The target, a CBS domain protein from Heliobacteriaceae: MIVRDKMVTPVITTGIFTPIRDALRMMTEKNIRRLPVIDDKERLVGIVAFHDIDKAMRSPGVIPLTPVEWVMTKNPVYVEATMPLADSVRMMRRYKVSCLPVVAGEKVVGILSVSDILQLCADLLEAGQ

The starting binder, a nanobody: QLQLVESGGGLVQPGGSLRLSCEASGFTYSDHNDGWYRQAPGKQRELVAYINSRGRTGYADSVKGRFTISRDNAKNTVYLQMNSLRPEDTAIYYCAKNVYYTSTDWEFYWGKGTPVTVSS

Folding the sequences together gives this model.
């Protein structure tokens, strides 16, 4: 079983210049908590979470038009689509992340979250029932 | 300890130019982004220009082609060259610095502002 088997695809992404207000709206409307951030060549450059935007908007003087690039996690931990799924779970634990962008080369092709792993765990448990 | 000091504001006629400077002190070189914001009387503060850690720039539509942001890391100074100034550019201009201490730990810093008045 590899990451591609359980990743969410197509993935919803945002750009480095996207205002945090627009990123927050997208997260709310799509019911997602994290967005991979890509540059103008669609390469992975970061990941922004709901809590990053919330923290920024609580800072004095920060405005909703602030670029995502200013509040994102830079150089996020990511995995290749062909990585064994068990190895990706070990990476989540080691780096204490709940979400891994999935890449092919430098291009984002999916996202793997703890929720996807929990869904797999639930399916496996029910299969023996 | 990080302090930002703006300078270069003042009174200028329409069509004129000004160069704003923002000097940082108590700051060693690290991963950072810089920006210029402005607030006109009775208006909300807006982002005018930014430059990221890699030197890529962005501008508000209202200033594109007239304003240029630049940075001199050796002097810890960020500049805003404002050309072809219009009365609607009248505002208090603030510099901002966003500093990454780690890939996930960042802080915002603000200057006190420098007033710019564009008037006949």
């Amino acid at each position: 079983m590899i990451v591609r088997d359980k990743m969410v695809t197509p993935v919803i992404t945002t750009g480095i210049f996207t205002p945090i207000r627009d990123a927050l709206r997208m997260m709310t409307e799509k019911n997602i908590r994290r967005l991979p951030v890509i540059d103008d060549k669609e390469r992975l450059v970061g990941i922004v979470a709901f809590h990053d935007i919330d923290k920024a908007m609580r800072s004095p003087g920060v405005i909703p038009l602030t670029p995502v690039e200013w509040v994102m996690t830079k150089n996020p931990v990511y995995v290749e689509a062909t990585m064994p799924l068990a190895d990706s779970v070990r990476m989540m634990r080691r780096y204490k992340v709940s979400c891994l962008p999935v890449v092919a080369g430098e291009k984002v092709v999916g996202i793997l979250s703890v929720s996807d792993i929990l869904q797999l765990c639930a399916d496996l448990l029910e299969a023996g029932q | 300890q990080l302090q930002l000091v703006e300078s270069g504001g003042g009174l200028v006629q329409p069509g004129g130019s000004l160069r704003l400077s923002c000097e940082a002190s108590g700051f060693t070189y690290s991963d950072h982004n810089d920006g210029w914001y402005r607030q006109a009387p009775g208006k909300q503060r807006e982002l005018v220009a930014y430059i990221n850690s890699r030197g890529r720039t962005g501008y508000a539509d209202s200033v594109k082609g007239r304003f240029t942001i630049s940075r001199d890391n050796a002097k810890n100074t960020v500049y805003l060259q404002m050309n072809s100034l219009r009365p609607e550019d009248t505002a208090i201009y603030y510099c901002a610095k966003n500093v990454y201490y780690t890939s996930t730990d960042w802080e915002f810093y603000w200057g006190k502002g420098t007033p710019v008045t564009v008037s006949s």

The site centres on target W70, flanked by nonpolar F17, V62, P67 and V71 and by charged E69 and K74. The binder reaches it with all three CDR loops and part of its framework. Numbering is sequential along each chain, not by an antibody scheme.

All structures and binding changes here are computed, not measured. Each candidate adds substitutions to the parent, the best binder so far, and replaces it only if predicted to bind better.

If the parent acquires N98L, T104S and F108L, which way does binding move?

Result: Far downward, most likely. In the parent's CDR3, N98 hydrogen-bonds to the backbone of target W70, T104 meets target T73, and F108 covers the patch around target V62. Leucine cannot make that side-chain bond, but this candidate has no reliable modelled position, so the cause is uncertain.

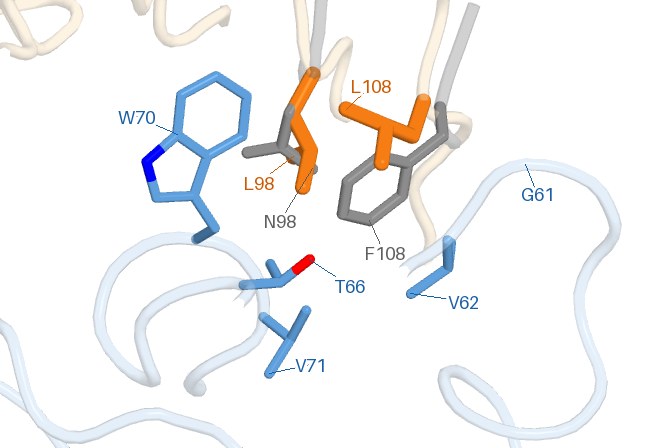
Binder F108L and N98L near target V62 and W70, with old side chains gray, new ones orange and target residues blue. These views use one predicted model apiece and draw its polar contacts as dashes; a bond that most other predictions lack is treated as absent in the text.

Are R56D, D105L and F108R worth making?

Result: Probably not; predicted binding falls steeply, and the binder's placement is unresolved. Binder R56 pairs with target D40, which aspartate could repel, while F108R brings charge to a largely nonpolar patch. Binder D105 has no lasting contact to lose.

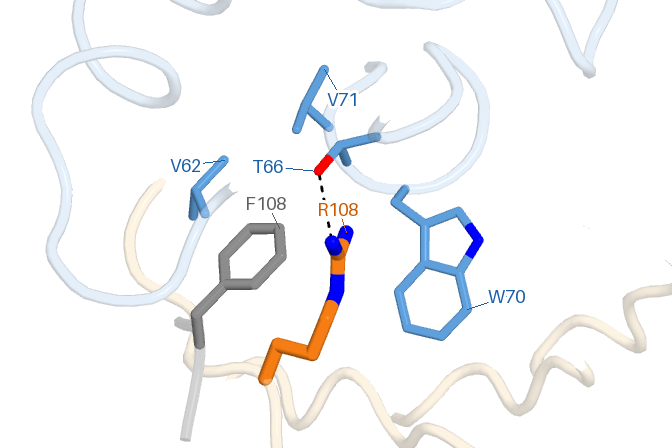
Binder F108R near target V62, T66, W70 and V71.

Does the candidate with G35K, R56N and S103A bind more tightly or more loosely?

Result: Much more loosely, by prediction, with no dependable structure. Lysine may crowd the spot where binder G35 grazes target W70, and asparagine cannot keep the salt bridge to target D40.

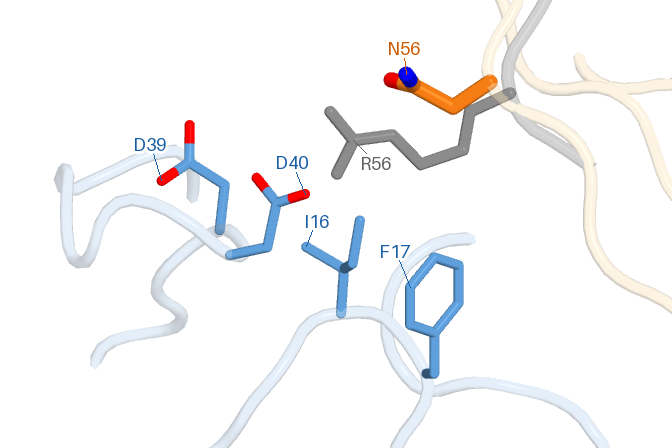
Binder R56N near target F17 and D40.

Do D34N, T104S and F108L make a weaker or stronger partner?

Result: Stronger, the prediction says, and this becomes the parent. Binder N34 still brushes target W70, and S104 keeps target T73. The smaller L108 rests against target G61 and W70, giving up V62, T66 and V71, while binder W106 loses its hydrogen bond to target V71. These contacts do not explain the gain.

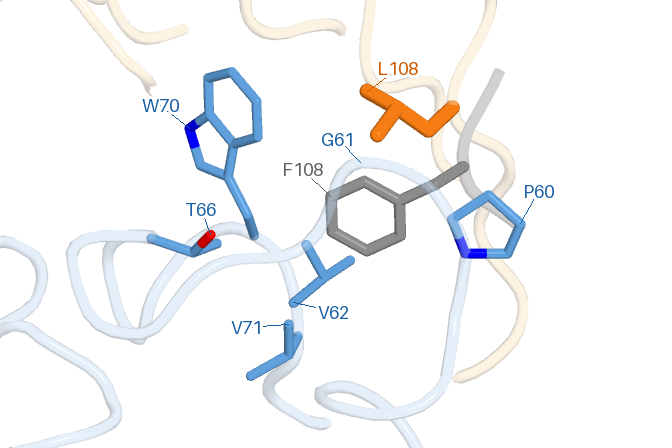
Binder F108L near target G61, V62 and W70.

What verdict would you give N98E, Y100E and L108V?

Result: Unfavourable; predicted binding drops sharply, and no clear pose emerges. Binder Y100 lies against target W70 and K74 and hydrogen-bonds to the nearby backbone, as does N98. Glutamates accept hydrogen bonds rather than donate them, so they may suit this backbone poorly.

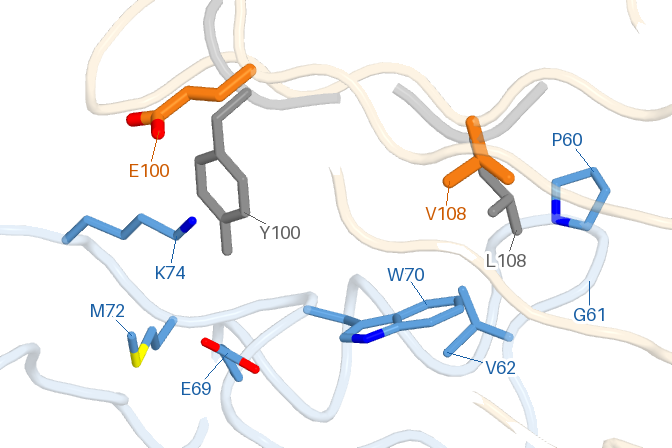
Binder Y100E and L108V, overlaid on the parent's pose, near target G61, W70 and K74.

Suppose the parent gains N33M, N52W and L108M. Where does binding go?

Result: Well down, the prediction suggests, though the geometry is uncertain. Binder N33 and L108 touch target W70, and N52 hydrogen-bonds to target E69 beside F17. Tryptophan may be too bulky for that spot.

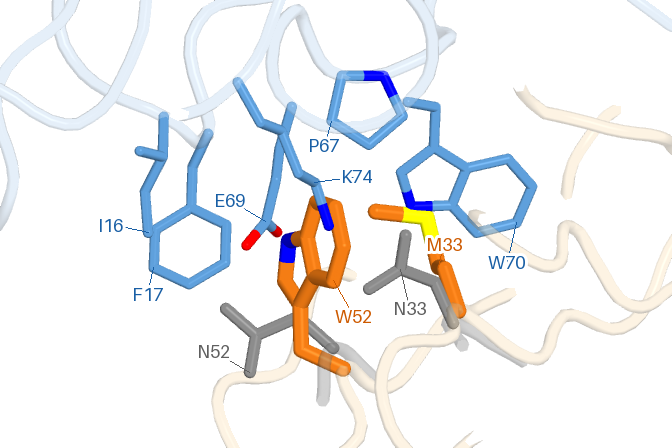
Binder N52W and N33M, overlaid on the parent's pose, near target F17, E69 and W70.

Would R56S, Y100R and L108P pay off?

Result: Probably not; a large loss is predicted, without a settled pose. The binder gives up its salt bridge to target D40 and a ring against target W70, and proline may distort CDR3.

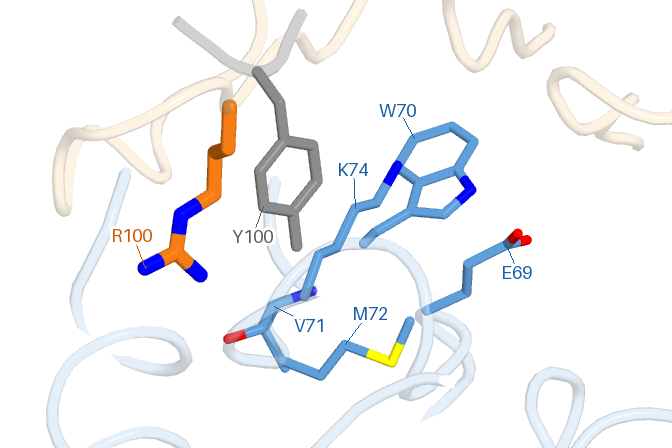
Binder Y100R, overlaid on the parent's pose, near target W70 and K74.

Is binding tighter or looser with N34F, S53H and Y100E?

Result: Far looser, as computed, with no trustworthy placement. Binder N34 and S53 only skim the target, but larger rings might not fit there. Losing the backbone bonds made by binder Y100 is another plausible cause.

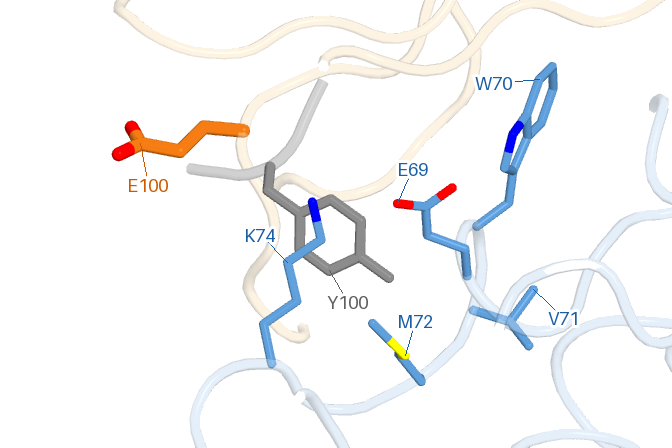
Binder Y100E, overlaid on the parent's pose, near target E69, W70 and K74.

Is the G35P, Y50F and N52D candidate a weaker or stronger partner?

Result: Much weaker in the prediction, which cannot place it firmly. Y50F keeps the ring that meets target F17, P67 and W70 but removes its hydroxyl. N52D may repel target E69, and G35P may strain the binder's backbone.

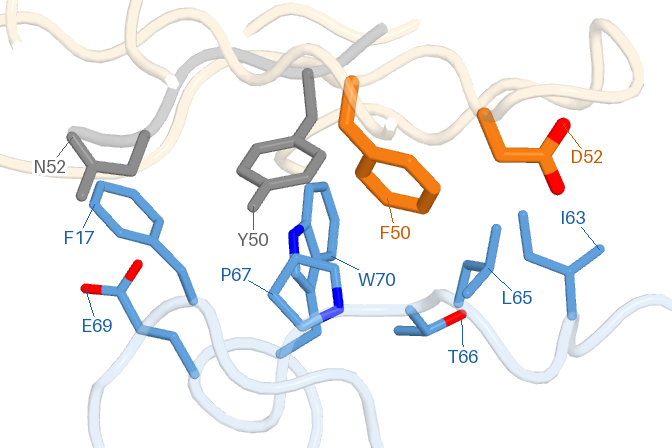
Binder Y50F and N52D near target F17, P67 and E69.

How would you judge N52L, N98L and W106V?

Result: Unfavourable; computed binding plunges, leaving the pose in doubt. The leucines cannot reproduce the hydrogen bonds to target E69 and W70. Valine probably cannot span target A56, V62 and V71 as binder W106 does.

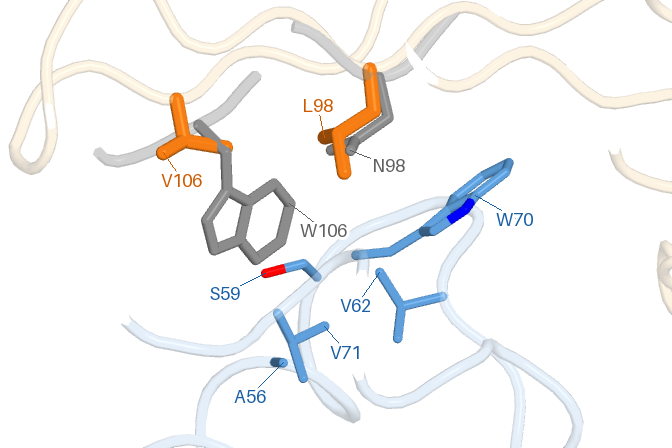
Binder W106V and N98L, overlaid on the parent's pose, near target A56, V62 and W70.

Which direction does binding take with S53T, R56I and S103G?

Result: Steeply downward, by prediction, with no convincing complex. Isoleucine cannot form a salt bridge with target D40. Glycine may loosen CDR3 where binder S103 bonds backbone to backbone with target K74.

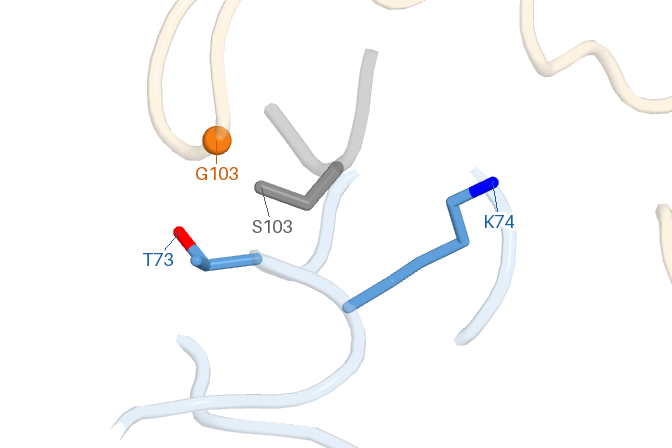
Binder S103G near target T73 and K74.

Is it worth trying N34M, R54H and R56N?

Result: Probably not; binding is predicted to fall a long way. Binder M34 still grazes target W70, and R54H removes a positive charge near target R43. Binder N56 keeps target F17 but loses the salt bridge to D40, and binder L108 leaves target G61. Those losses may outweigh the eased repulsion.

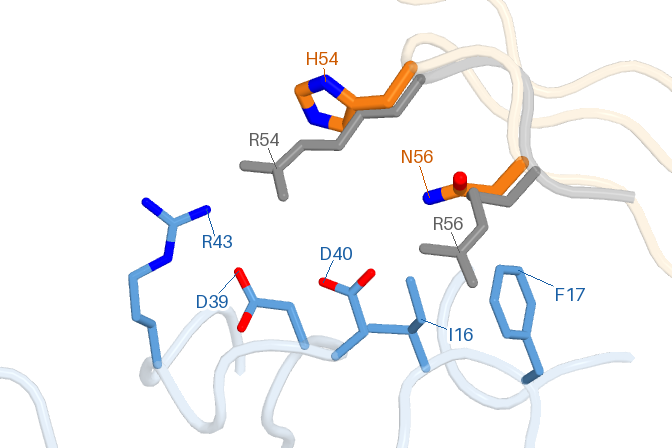
Binder R56N and R54H near target F17, D40 and R43.

Would Y100L, S103E and S104H tighten or loosen the hold?

Result: Loosen it greatly, the prediction says, without fixing a pose. Leucine lacks the hydroxyl that binder Y100 offers the target backbone, and the other substitutions may crowd target T73 and K74.

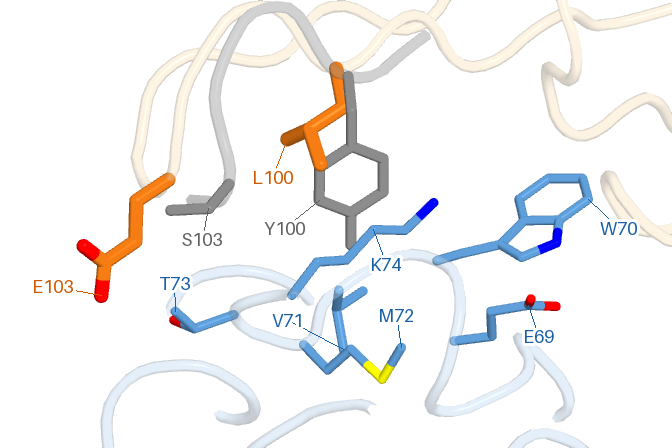
Binder Y100L and S103E, overlaid on the parent's pose, near target W70, T73 and K74.

With D31N, Y50R and N98D, is the binder weaker or stronger?

Result: Far weaker, as modelled, and its position is unclear. D31N removes the charge that pairs with target K74. Arginine may sit poorly against target F17 and P67, and aspartate lacks asparagine's donor for the backbone of target W70.

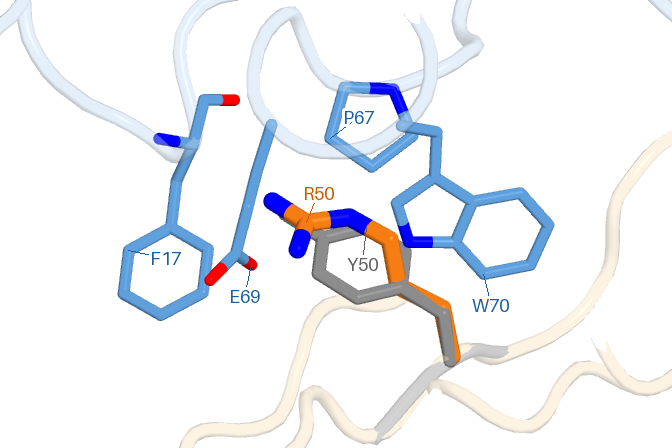
Binder Y50R, overlaid on the parent's pose, near target F17, P67 and W70.

What is your verdict on R54D, N98L and W106Y?

Result: Favourable; predicted binding goes up, and this becomes the parent. R54D removes the like charge near target R43. Binder L98 stays against target W70 without the hydrogen bond, while Y106 keeps target A56 and V62 and trades V71 for K55 and S59.

The pose shifts, letting framework residues Y37 and Q44 hydrogen-bond to the target's L65 backbone and R21, respectively. Binder D31 loses its salt bridge to target K74, R56 leaves target F17, and Y100 loses its bond to target E69. No substitution earns the credit alone, and N98L also appears in two losing candidates, so its companions seem to matter.

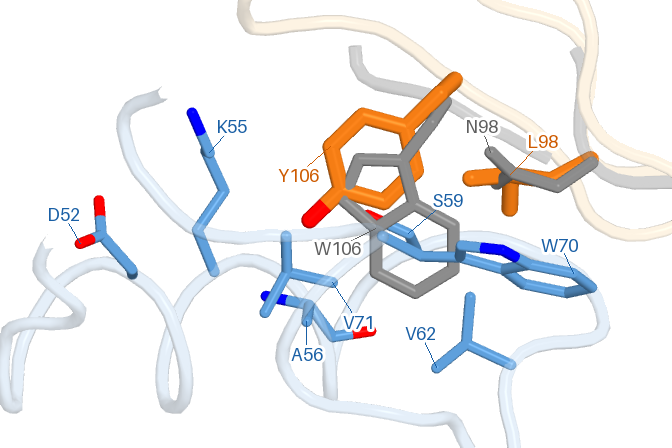
Binder W106Y and N98L near target K55, S59 and W70, with the old binder overlaid on the new pose.

If the parent takes on L98Q, Y101L and L108F, which way does binding move?

Result: Far downward, in the prediction. Binder Q98 regains a bond to the backbone of target W70, and position 101 makes no lasting contact either way. F108 reaches target T66 and W70 but gives up G61 and the backbone bond to P60, while binder Y37 loses its bond to target L65. The restored bond apparently cannot compensate.

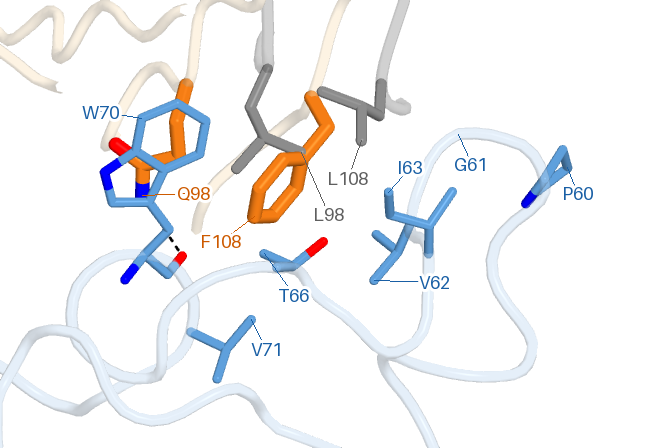
Binder L108F and L98Q near target P60, V62 and W70.

Are N34D, L98N and L108F worthwhile?

Result: Probably not; a large fall is predicted. With these starting residues back, the pose shifts and binder N98, F108 and D31 recover their original contacts. The bonds to target P60, L65 and R21 disappear, suggesting that the parent's arrangement is worth more.

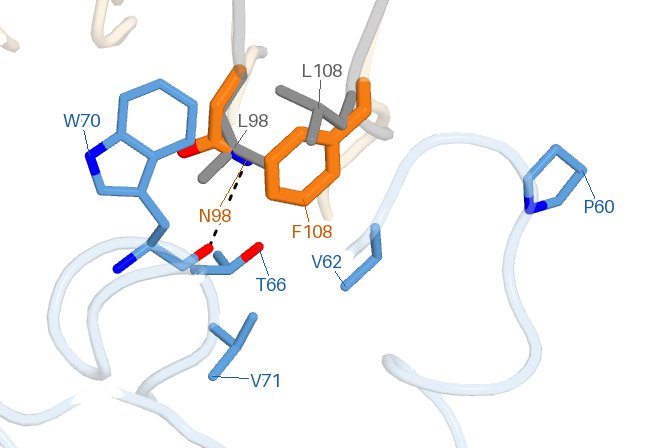
Binder L108F and L98N near target P60, V62 and W70, with the old binder overlaid on the new pose.

The best design carries D34N, R54D, N98L, T104S, W106Y and F108L. It is predicted to bind far better than the start, with moderate confidence in its modelled interface.

Its sequence: QLQLVESGGGLVQPGGSLRLSCEASGFTYSDHNNGWYRQAPGKQRELVAYINSDGRTGYADSVKGRFTISRDNAKNTVYLQMNSLRPEDTAIYYCAKLVYYTSSDYELYWGKGTPVTVSS

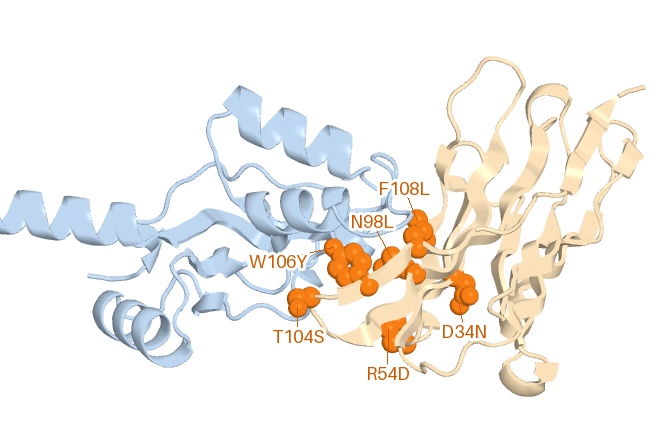
The final complex, with the target pale blue, the binder pale orange and side chains that differ from the start as orange spheres.

For this target, the predictions favour a CDR3 with leucine at 98 against target W70, tyrosine at 106 across target K55 to V62, and leucine at 108 along target P60 to V62. The binder's framework extends the interface, with aromatic Y37 and W110 beside target I63 and polar Q44 at target R21.

They also favour keeping binder Y50 over target F17 and P67, Y100 at the backbone of target W70, and small polar N52 and positive R56, which both end up engaging target E69. They argue against charge at binder positions 98, 100 and 108, proline at 35 or 108, and pairing phenylalanine at 108 with an amide at 98. Because every candidate combines substitutions, these preferences remain inferences about individual positions.